Target, the perlucin-like protein of Saccostrea cucullata: CSFISLSMYQNTCSQLHSKLAEPMTIEEARFLISYSHTLGHSYWLGISDHVLEGRWEYSSTQTAIKFDMFFPGQPTTGTSENCMIMWYPHGNEWGDEVCSYSYHFVCEQDQTGPANVIG

Starting nanobody, numbered sequentially along the chain: QVQLQESGGGLVQAGGSLRLSCKASGIIFSLVRMTWYRQAPGKERELVALINILGITYTVDSVKGRFTISRDNVQNTVYLEMNNLKPEDTAVYYCNARDPELMEDYWGQGTQVTVSS

Folding the sequences together gives this model.
């Protein structure tokens, strides 16, 4: 079963000393929306509600999101769409999607890295 | 603190046009998506159009081609240009901004649009 979809993308990112993007500040979220839209695709985020429907959690910390960038009417009802995506037709605002679908993804580097990450 | 003030509503004959405005204060306007909703008597509030921080627009099918949303980040104002108006467009039109930190919506008081035959 291919339902464990985000683990494959997380595994790819970890090979680069990175993790699937998890915007934990509004500034980071706005940056990712803008940047991903310029790239022209929909992108997975490291956020899911697999454990408890409706409780969206960052994959790395297993803590609930503190804010959202959902497009109006998102997330949709139901239990089949448990992974967070920046959806290109909606200007890369957030939506939920079936975790096993194939989309692009963004890796973000460890926050303890070089000063250029901190600014 | 956040205030949204709609204007530009009124009575117009079918086939006519109106331009709605919504001026925002108390938010960093360029950093929030702006949305127009409408509510007809006895119906639930429904999405009409939105424009995100990148200037990308979305309009619902029922008004696509007739309504155009735009924003002026200098004047902190979002506009809804409504053309070829139909009696079915009669509603109170509301401006909305969402606070992503509080995960809450801010609403204006609404402006009445009435389209007569």
């Amino acid at each position: 079963c291919s339902f464990i979809s985000l683990s494959m993308y997380q595994n790819t990112c970890s090979q680069l000393h990175s993790k699937l993007a998890e915007p934990m500040t509004i500034e980071e979220a706005r940056f990712l929306i803008s940047y991903s839209h310029t790239l022209g695709h929909s992108y997975w985020l490291g956020i899911s509600d697999h454990v408890l429907e409706g409780r969206w959690e960052y994959s790395s910390t297993q803590t609930a999101i503190k804010f959202d960038m959902f497009f109006p009417g998102q997330p949709t009802t139901g239990t089949s769409e448990n992974c967070m995506i920046m959806w290109y037709p909606h200007g890369n605002e957030w939506g939920d999607e079936v975790c096993s679908y194939s989309y692009h993804f963004v890796c973000e580097q460890d926050q303890t890295g070089p000063a250029n990450v901190i600014g | 603190q956040v205030q949204l003030q709609e204007s530009g509503g009124g009575l117009v004959q079918a086939g006519g046009s109106l331009r709605l405005s919504c001026k925002a204060s108390g938010i960093i306007f360029s950093l929030v998506r702006m949305t127009w909703y409408r509510q007809a008597p006895g119906k639930e509030r429904e999405l009409v159009a939105l424009i995100n921080i990148l200037g990308i627009t979305y309009t619902v099918d029922s008004v696509k081609g007739r309504f155009t949303i735009s924003r002026d980040n200098v004047q902190n104002t979002v506009y809804l240009e409504m053309n070829n108006l139909k009696p079915e467009d009669t509603a109170v039109y509301y401006c909305n901004a969402r606070d992503p930190e509080l995960m809450e919506d801010y609403w204006g008081q609404g402006t009445q649009v009435t389209v007569s035959s």

All structures and binding effects here are computed predictions, not experimental measurements.

## Candidate 1: N52S

The CDR2 edit N52S ranked worse than the starting nanobody, which remained the working design. Asn52 had only grazed target Gly91 and Glu93, and the serine variant could not be placed reliably on the target. Serine may be too short to reach that patch, though such faint contacts explain little.

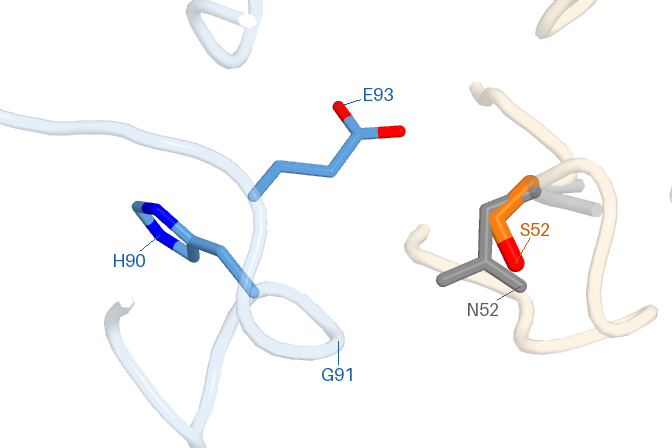
N52S beside target His90, Gly91 and Glu93, with the old side chain gray, the new one orange and target residues blue. Here and below, any dashes link polar atoms that lie close in one sampled model; the text counts only contacts that most of the models share.

## Candidate 2: R33L and R98H

Combining R33L in CDR1 with R98H in CDR3 made predicted binding far weaker. Arg33 had hydrogen-bonded to the backbone of target Phe70, rested against Pro72 and formed a salt bridge with Glu93, while Arg98 had paired with target Asp68. No dependable binding geometry emerged without them. Losing two charge pairs is a likely cause, but the edits' shares cannot be separated.

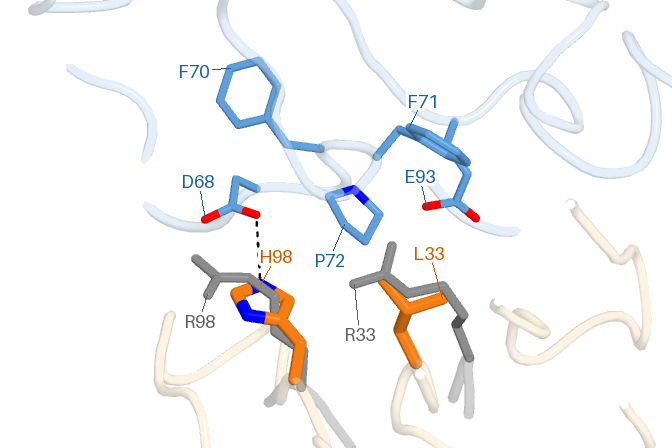
R33L and R98H with target Asp68, Phe70, Phe71, Pro72 and Glu93.

## Candidate 3: L31M and R33Y

The CDR1 pair L31M and R33Y ranked far worse. Leu31 had lain against target Arg30 and hydrogen-bonded to it through its own backbone. The new complex was too uncertain to read. Methionine retains that backbone, whereas tyrosine lacks the charge of Arg33, so R33Y is the likelier cause, although it was not isolated.

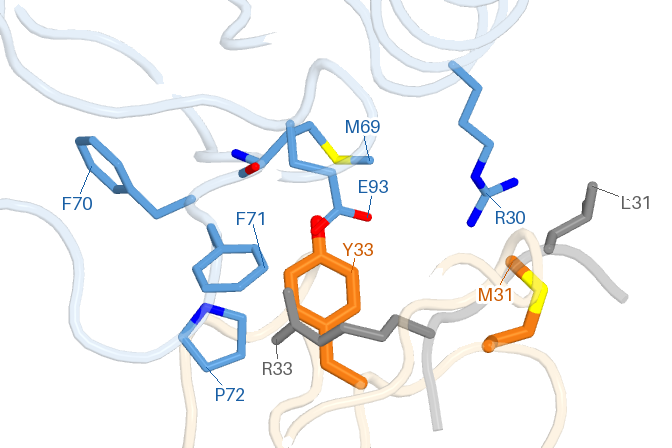
L31M and R33Y with target Arg30, Met69, Phe70, Phe71, Pro72 and Glu93.

## Candidate 4: I56Q

I56Q in CDR2 was predicted to be strongly deleterious. Ile56 had sat against target His37 and Gly91, and with glutamine the nanobody found no convincing placement. A ring and a glycine backbone may be better covered by a compact hydrocarbon than by a flexible amide that needs hydrogen-bond partners.

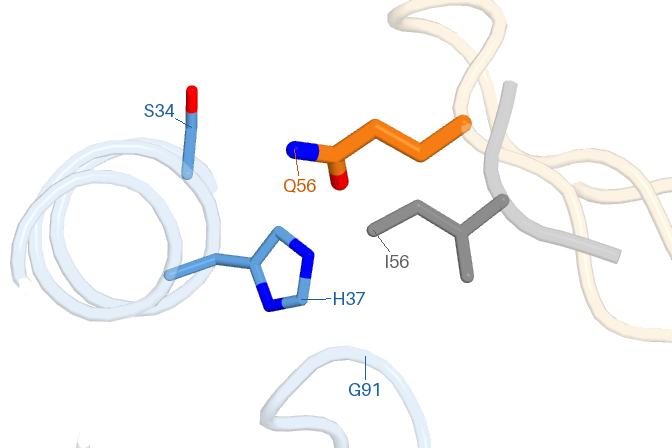
I56Q with target Ser34, His37 and Gly91.

## Candidate 5: L50M

With L50M in CDR2, the nanobody was expected to be a stronger binder, and it became the working design. Met50 kept leucine's contacts with target Phe71 and Pro72 and also reached Glu93. Nearby, binder Leu47 gained contact with target Phe71 and Pro72, and binder Thr35 with that same proline, although binder Pro100 lost target Met69. The longer, unbranched side chain probably let this face settle more closely around the target loop.

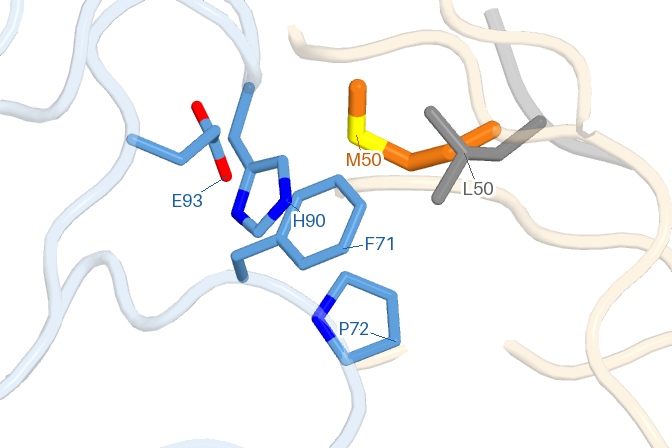
L50M with target Phe71, Pro72, His90 and Glu93.

## Candidate 6: S30W and P100Y

Together, S30W in CDR1 and P100Y in CDR3 were predicted to be neutral and were not kept. Ser30 had no stable partner, and tryptophan only brushed target Arg30. Pro100 had touched target Ile26 and shared a backbone hydrogen bond with Asp68; tyrosine instead met target Met69 and hydrogen-bonded to Glu93. Binder Thr35 and Met50 lost target Pro72, and binder Met103 lost target Lys66, so gains and losses may have cancelled.

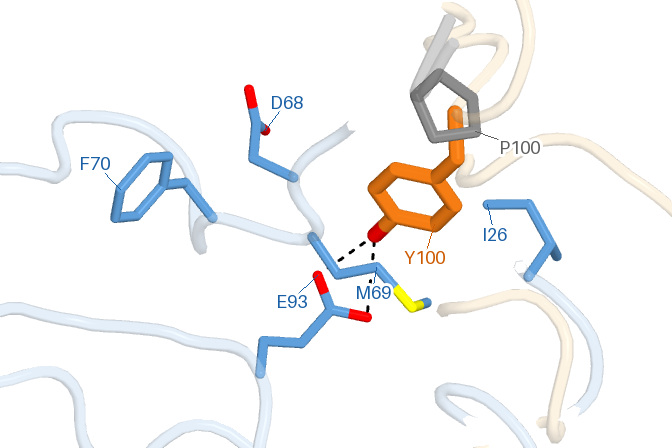
P100Y with target Ile26, Asp68, Met69, Phe70 and Glu93.

## Candidate 7: L31F and E101V

L31F with the CDR3 edit E101V ranked about the same, leaving the working design unchanged. Leu31 by now only skimmed target Arg30, and phenylalanine found no lasting contact. Valine traded the packing of Glu101 against target Ile26 for glancing contacts with Ile26, Lys66 and Phe67, while binder Met103 lost target Lys66. Neither edited position seemed to contribute much.

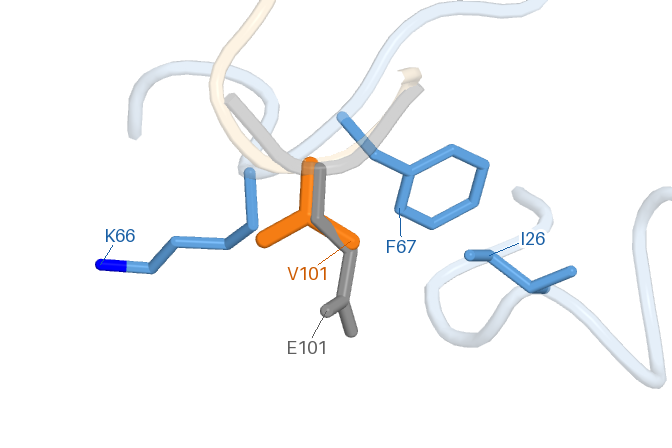
E101V with target Ile26, Lys66 and Phe67.

## Candidate 8: L54N and M103R

Predicted binding was stronger with L54N in CDR2 and M103R in CDR3, and both were carried forward. Leu54 had leaned on Arg30, Ile33 and Ser34 of the target helix; asparagine concentrated on Arg30, hydrogen-bonding to its backbone and side chain. Met103 had lain along target Lys66, Phe67 and Asp68, whereas arginine covered Ile65, Phe67 and Asp68 and added a salt bridge to the aspartate.

Binder Ile53 also gained a backbone hydrogen bond to target Arg30, binder Pro100 shifted from target Ile26 to Met69, and binder Thr35 lost target Pro72. The new polar bonds plausibly explain the gain, but neither edit can take sole credit.

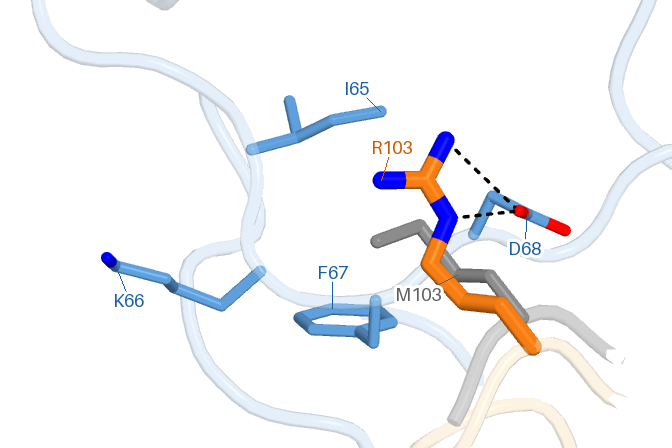
M103R with target Ile65, Lys66, Phe67 and Asp68.

## Candidate 9: I56L

I56L was inferior by the score to the new working design. Leucine still touched target His37 and Gly91, but the backbone hydrogen bond from binder Ile53 to target Arg30 disappeared. Since the two side chains are isomers, shape appears to matter here as well as hydrophobicity, perhaps because isoleucine's branching near the backbone helps position CDR2.

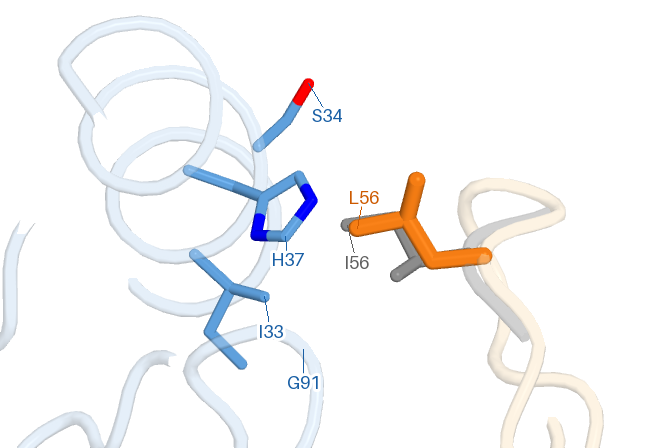
I56L with target Ile33, Ser34, His37 and Gly91.

## Candidate 10: I56M and R103E

The candidate carrying I56M and R103E was expected to be a far weaker binder, and its position on the target was unresolved. Glutamate put a negative charge where Arg103 had paired with target Asp68, inviting repulsion. Methionine removed the branched shape that had fitted target His37 and Gly91. Either or both could be responsible.

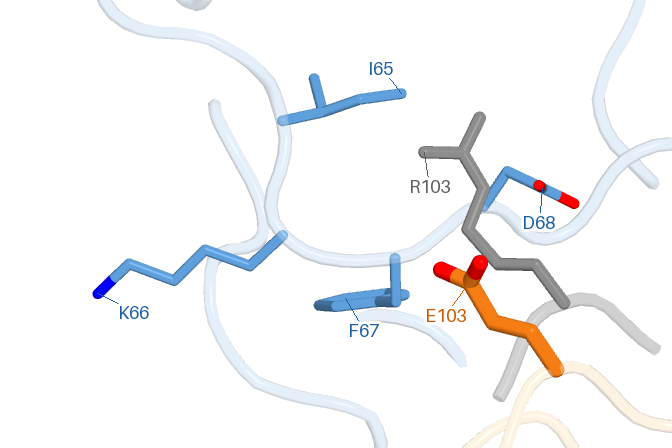
R103E with target Ile65, Lys66, Phe67 and Asp68.

## Candidate 11: R98I

R98I alone ranked far worse. Isoleucine cannot reproduce the salt bridge from Arg98 to target Asp68, and no trustworthy complex was obtained. Binder Arg103 was still present, which suggests that one arginine at this aspartate could not stand in for the other.

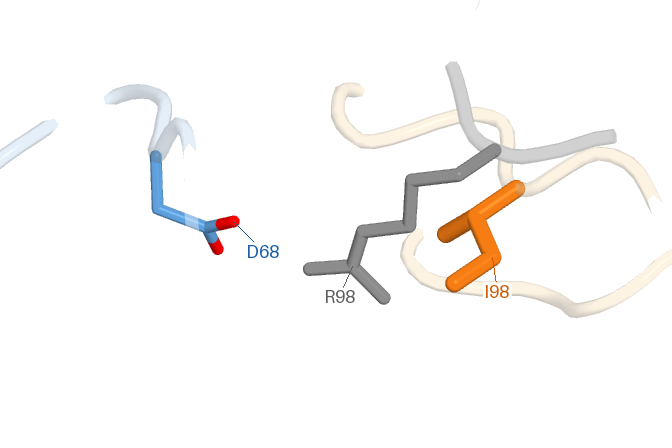
R98I, laid onto the earlier design's pose, with target Asp68.

## Candidate 12: Y58E

Y58E in CDR2 made predicted binding much weaker. Like tyrosine, glutamate contacted target Phe71 and His90, and it even added a hydrogen bond to the Gly91 backbone. Binder Pro100 moved from target Met69 to Ile26. These contacts alone do not explain the drop. Possibly a broad aromatic face suits the two target rings, while a carboxylate pays heavily for shedding water between them.

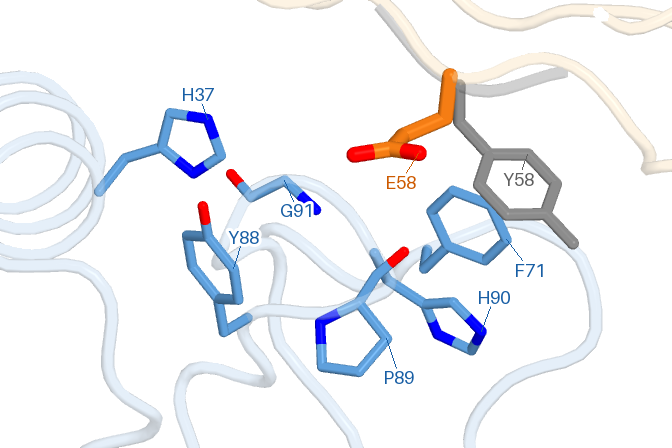
Y58E with target His37, Phe71, Tyr88, Pro89, His90 and Gly91.

## Candidate 13: R33H

By the score, R33H was far inferior. Arg33 had been engaging the target's Phe70 backbone, Pro72 and Glu93, and the histidine variant had no well-defined binding mode. This single edit showed the importance of position 33 in the predictions, presumably because a shorter, mostly uncharged side chain cannot span those partners.

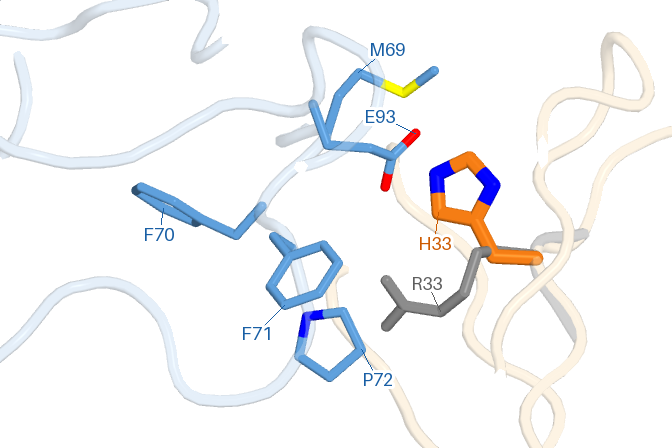
R33H with target Met69, Phe70, Phe71, Pro72 and Glu93.

## Candidate 14: R103L

R103L was predicted to be deleterious. Leucine retained contact with target Phe67 but gave up Ile65 and the salt bridge to Asp68. Arginine probably suits this loop because its long stem lies along the hydrophobic residues while its charged tip meets the aspartate.

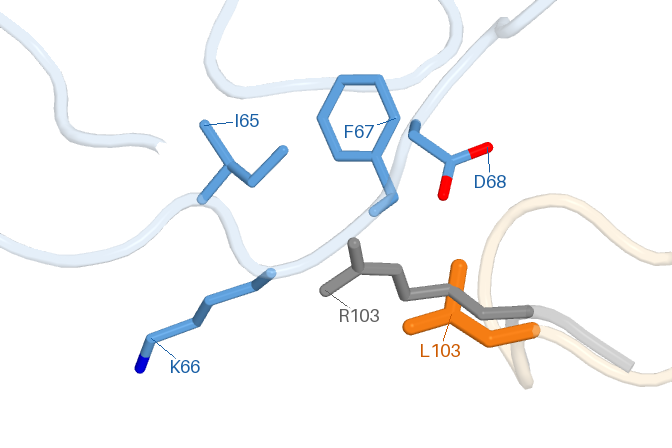
R103L with target Ile65, Lys66, Phe67 and Asp68.

## Candidate 15: I53D

The CDR2 edit I53D left predicted binding essentially unchanged and was not adopted. Aspartate stayed against target Arg30 and formed a salt bridge with it, but lost isoleucine's backbone hydrogen bond to that residue and its contact with target Met69. The backbone bond between binder Pro100 and target Asp68 also went. The new charge pair apparently only offset these losses.

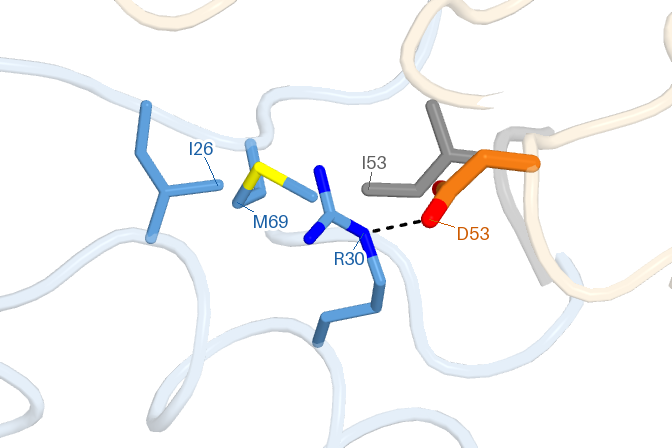
I53D with target Ile26, Arg30 and Met69.

## Candidate 16: R33S and R103K

R33S combined with R103K ranked far worse, and the complex was too poorly defined to assign contacts. Lysine could in principle still pair with target Asp68, whereas serine has neither the reach nor the charge that Arg33 brought to target Phe70 and Glu93. Given R33H, the serine is the main suspect, and lysine's own effect remains unknown.

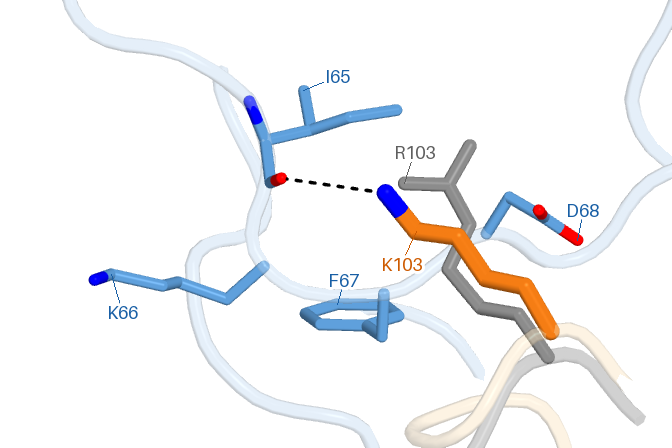
R103K with target Ile65, Lys66, Phe67 and Asp68.

## Candidate 17: N54V

N54V was predicted to be beneficial and entered the working design. Valine gave up asparagine's hydrogen bonds to target Arg30 and nestled against both Arg30 and Ser34. Elsewhere, binder Asn52 gained a hydrogen bond to the backbone of target Gly91, and binder Pro100 regained target Ile26. A small nonpolar side chain may seat CDR2 better on the helix, outweighing hydrogen bonds that must compete with water.

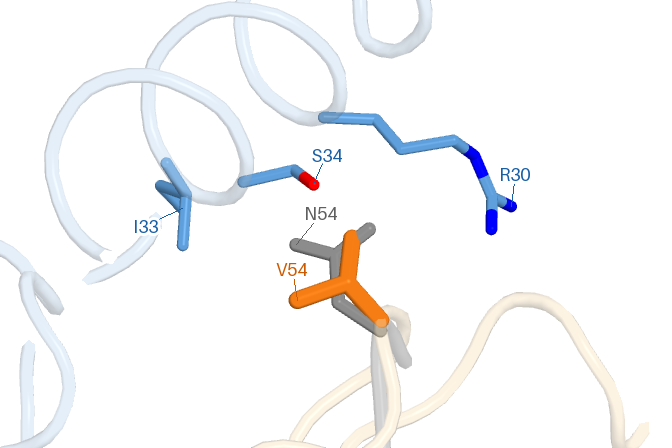
N54V with target Arg30, Ile33 and Ser34.

## What the predictions favor

The best design carried L50M, L54V (by way of asparagine) and M103R. It ranked far better than the start, and its interface was predicted with moderate confidence.

Final sequence: QVQLQESGGGLVQAGGSLRLSCKASGIIFSLVRMTWYRQAPGKERELVAMINIVGITYTVDSVKGRFTISRDNVQNTVYLEMNNLKPEDTAVYYCNARDPELREDYWGQGTQVTVSS

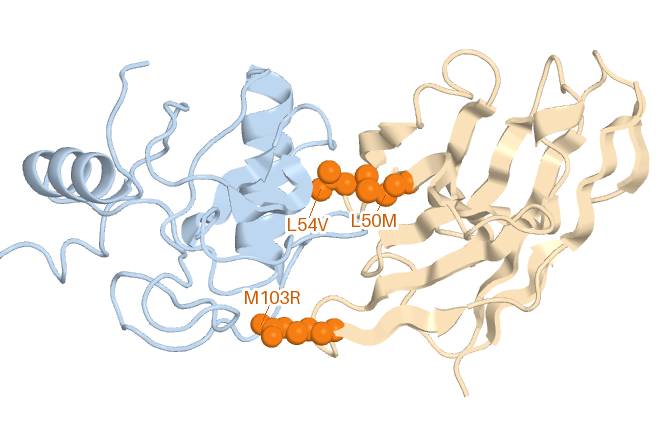
The whole final complex, with the target pale blue, the binder pale orange and side chains that differ from the start as orange spheres.

The predictions favor arginines facing the target loop from Ile65 to Pro72. Binder Arg98 and Arg103 both paired with target Asp68, while binder Arg33 held the target's Phe70 backbone and Pro72. Its salt bridge to target Glu93 was absent from the final model, so reach and hydrogen bonding may matter as much as charge there.

Around target Phe71, they favor nonpolar and aromatic cover from binder Leu47, Met50 and Tyr58. Along the target helix, they favor compact branched residues, binder Val54 and Ile56, with binder Asn52 nearby to hydrogen-bond to target Gly91 and Glu93. Binder positions 30, 31, 53, 100 and 101 accepted some changes without net gain.

The changes they disfavor in the binder are replacing any of the three arginines, shortening Asn52, putting an acid in place of Tyr58, and exchanging Ile56, even for leucine.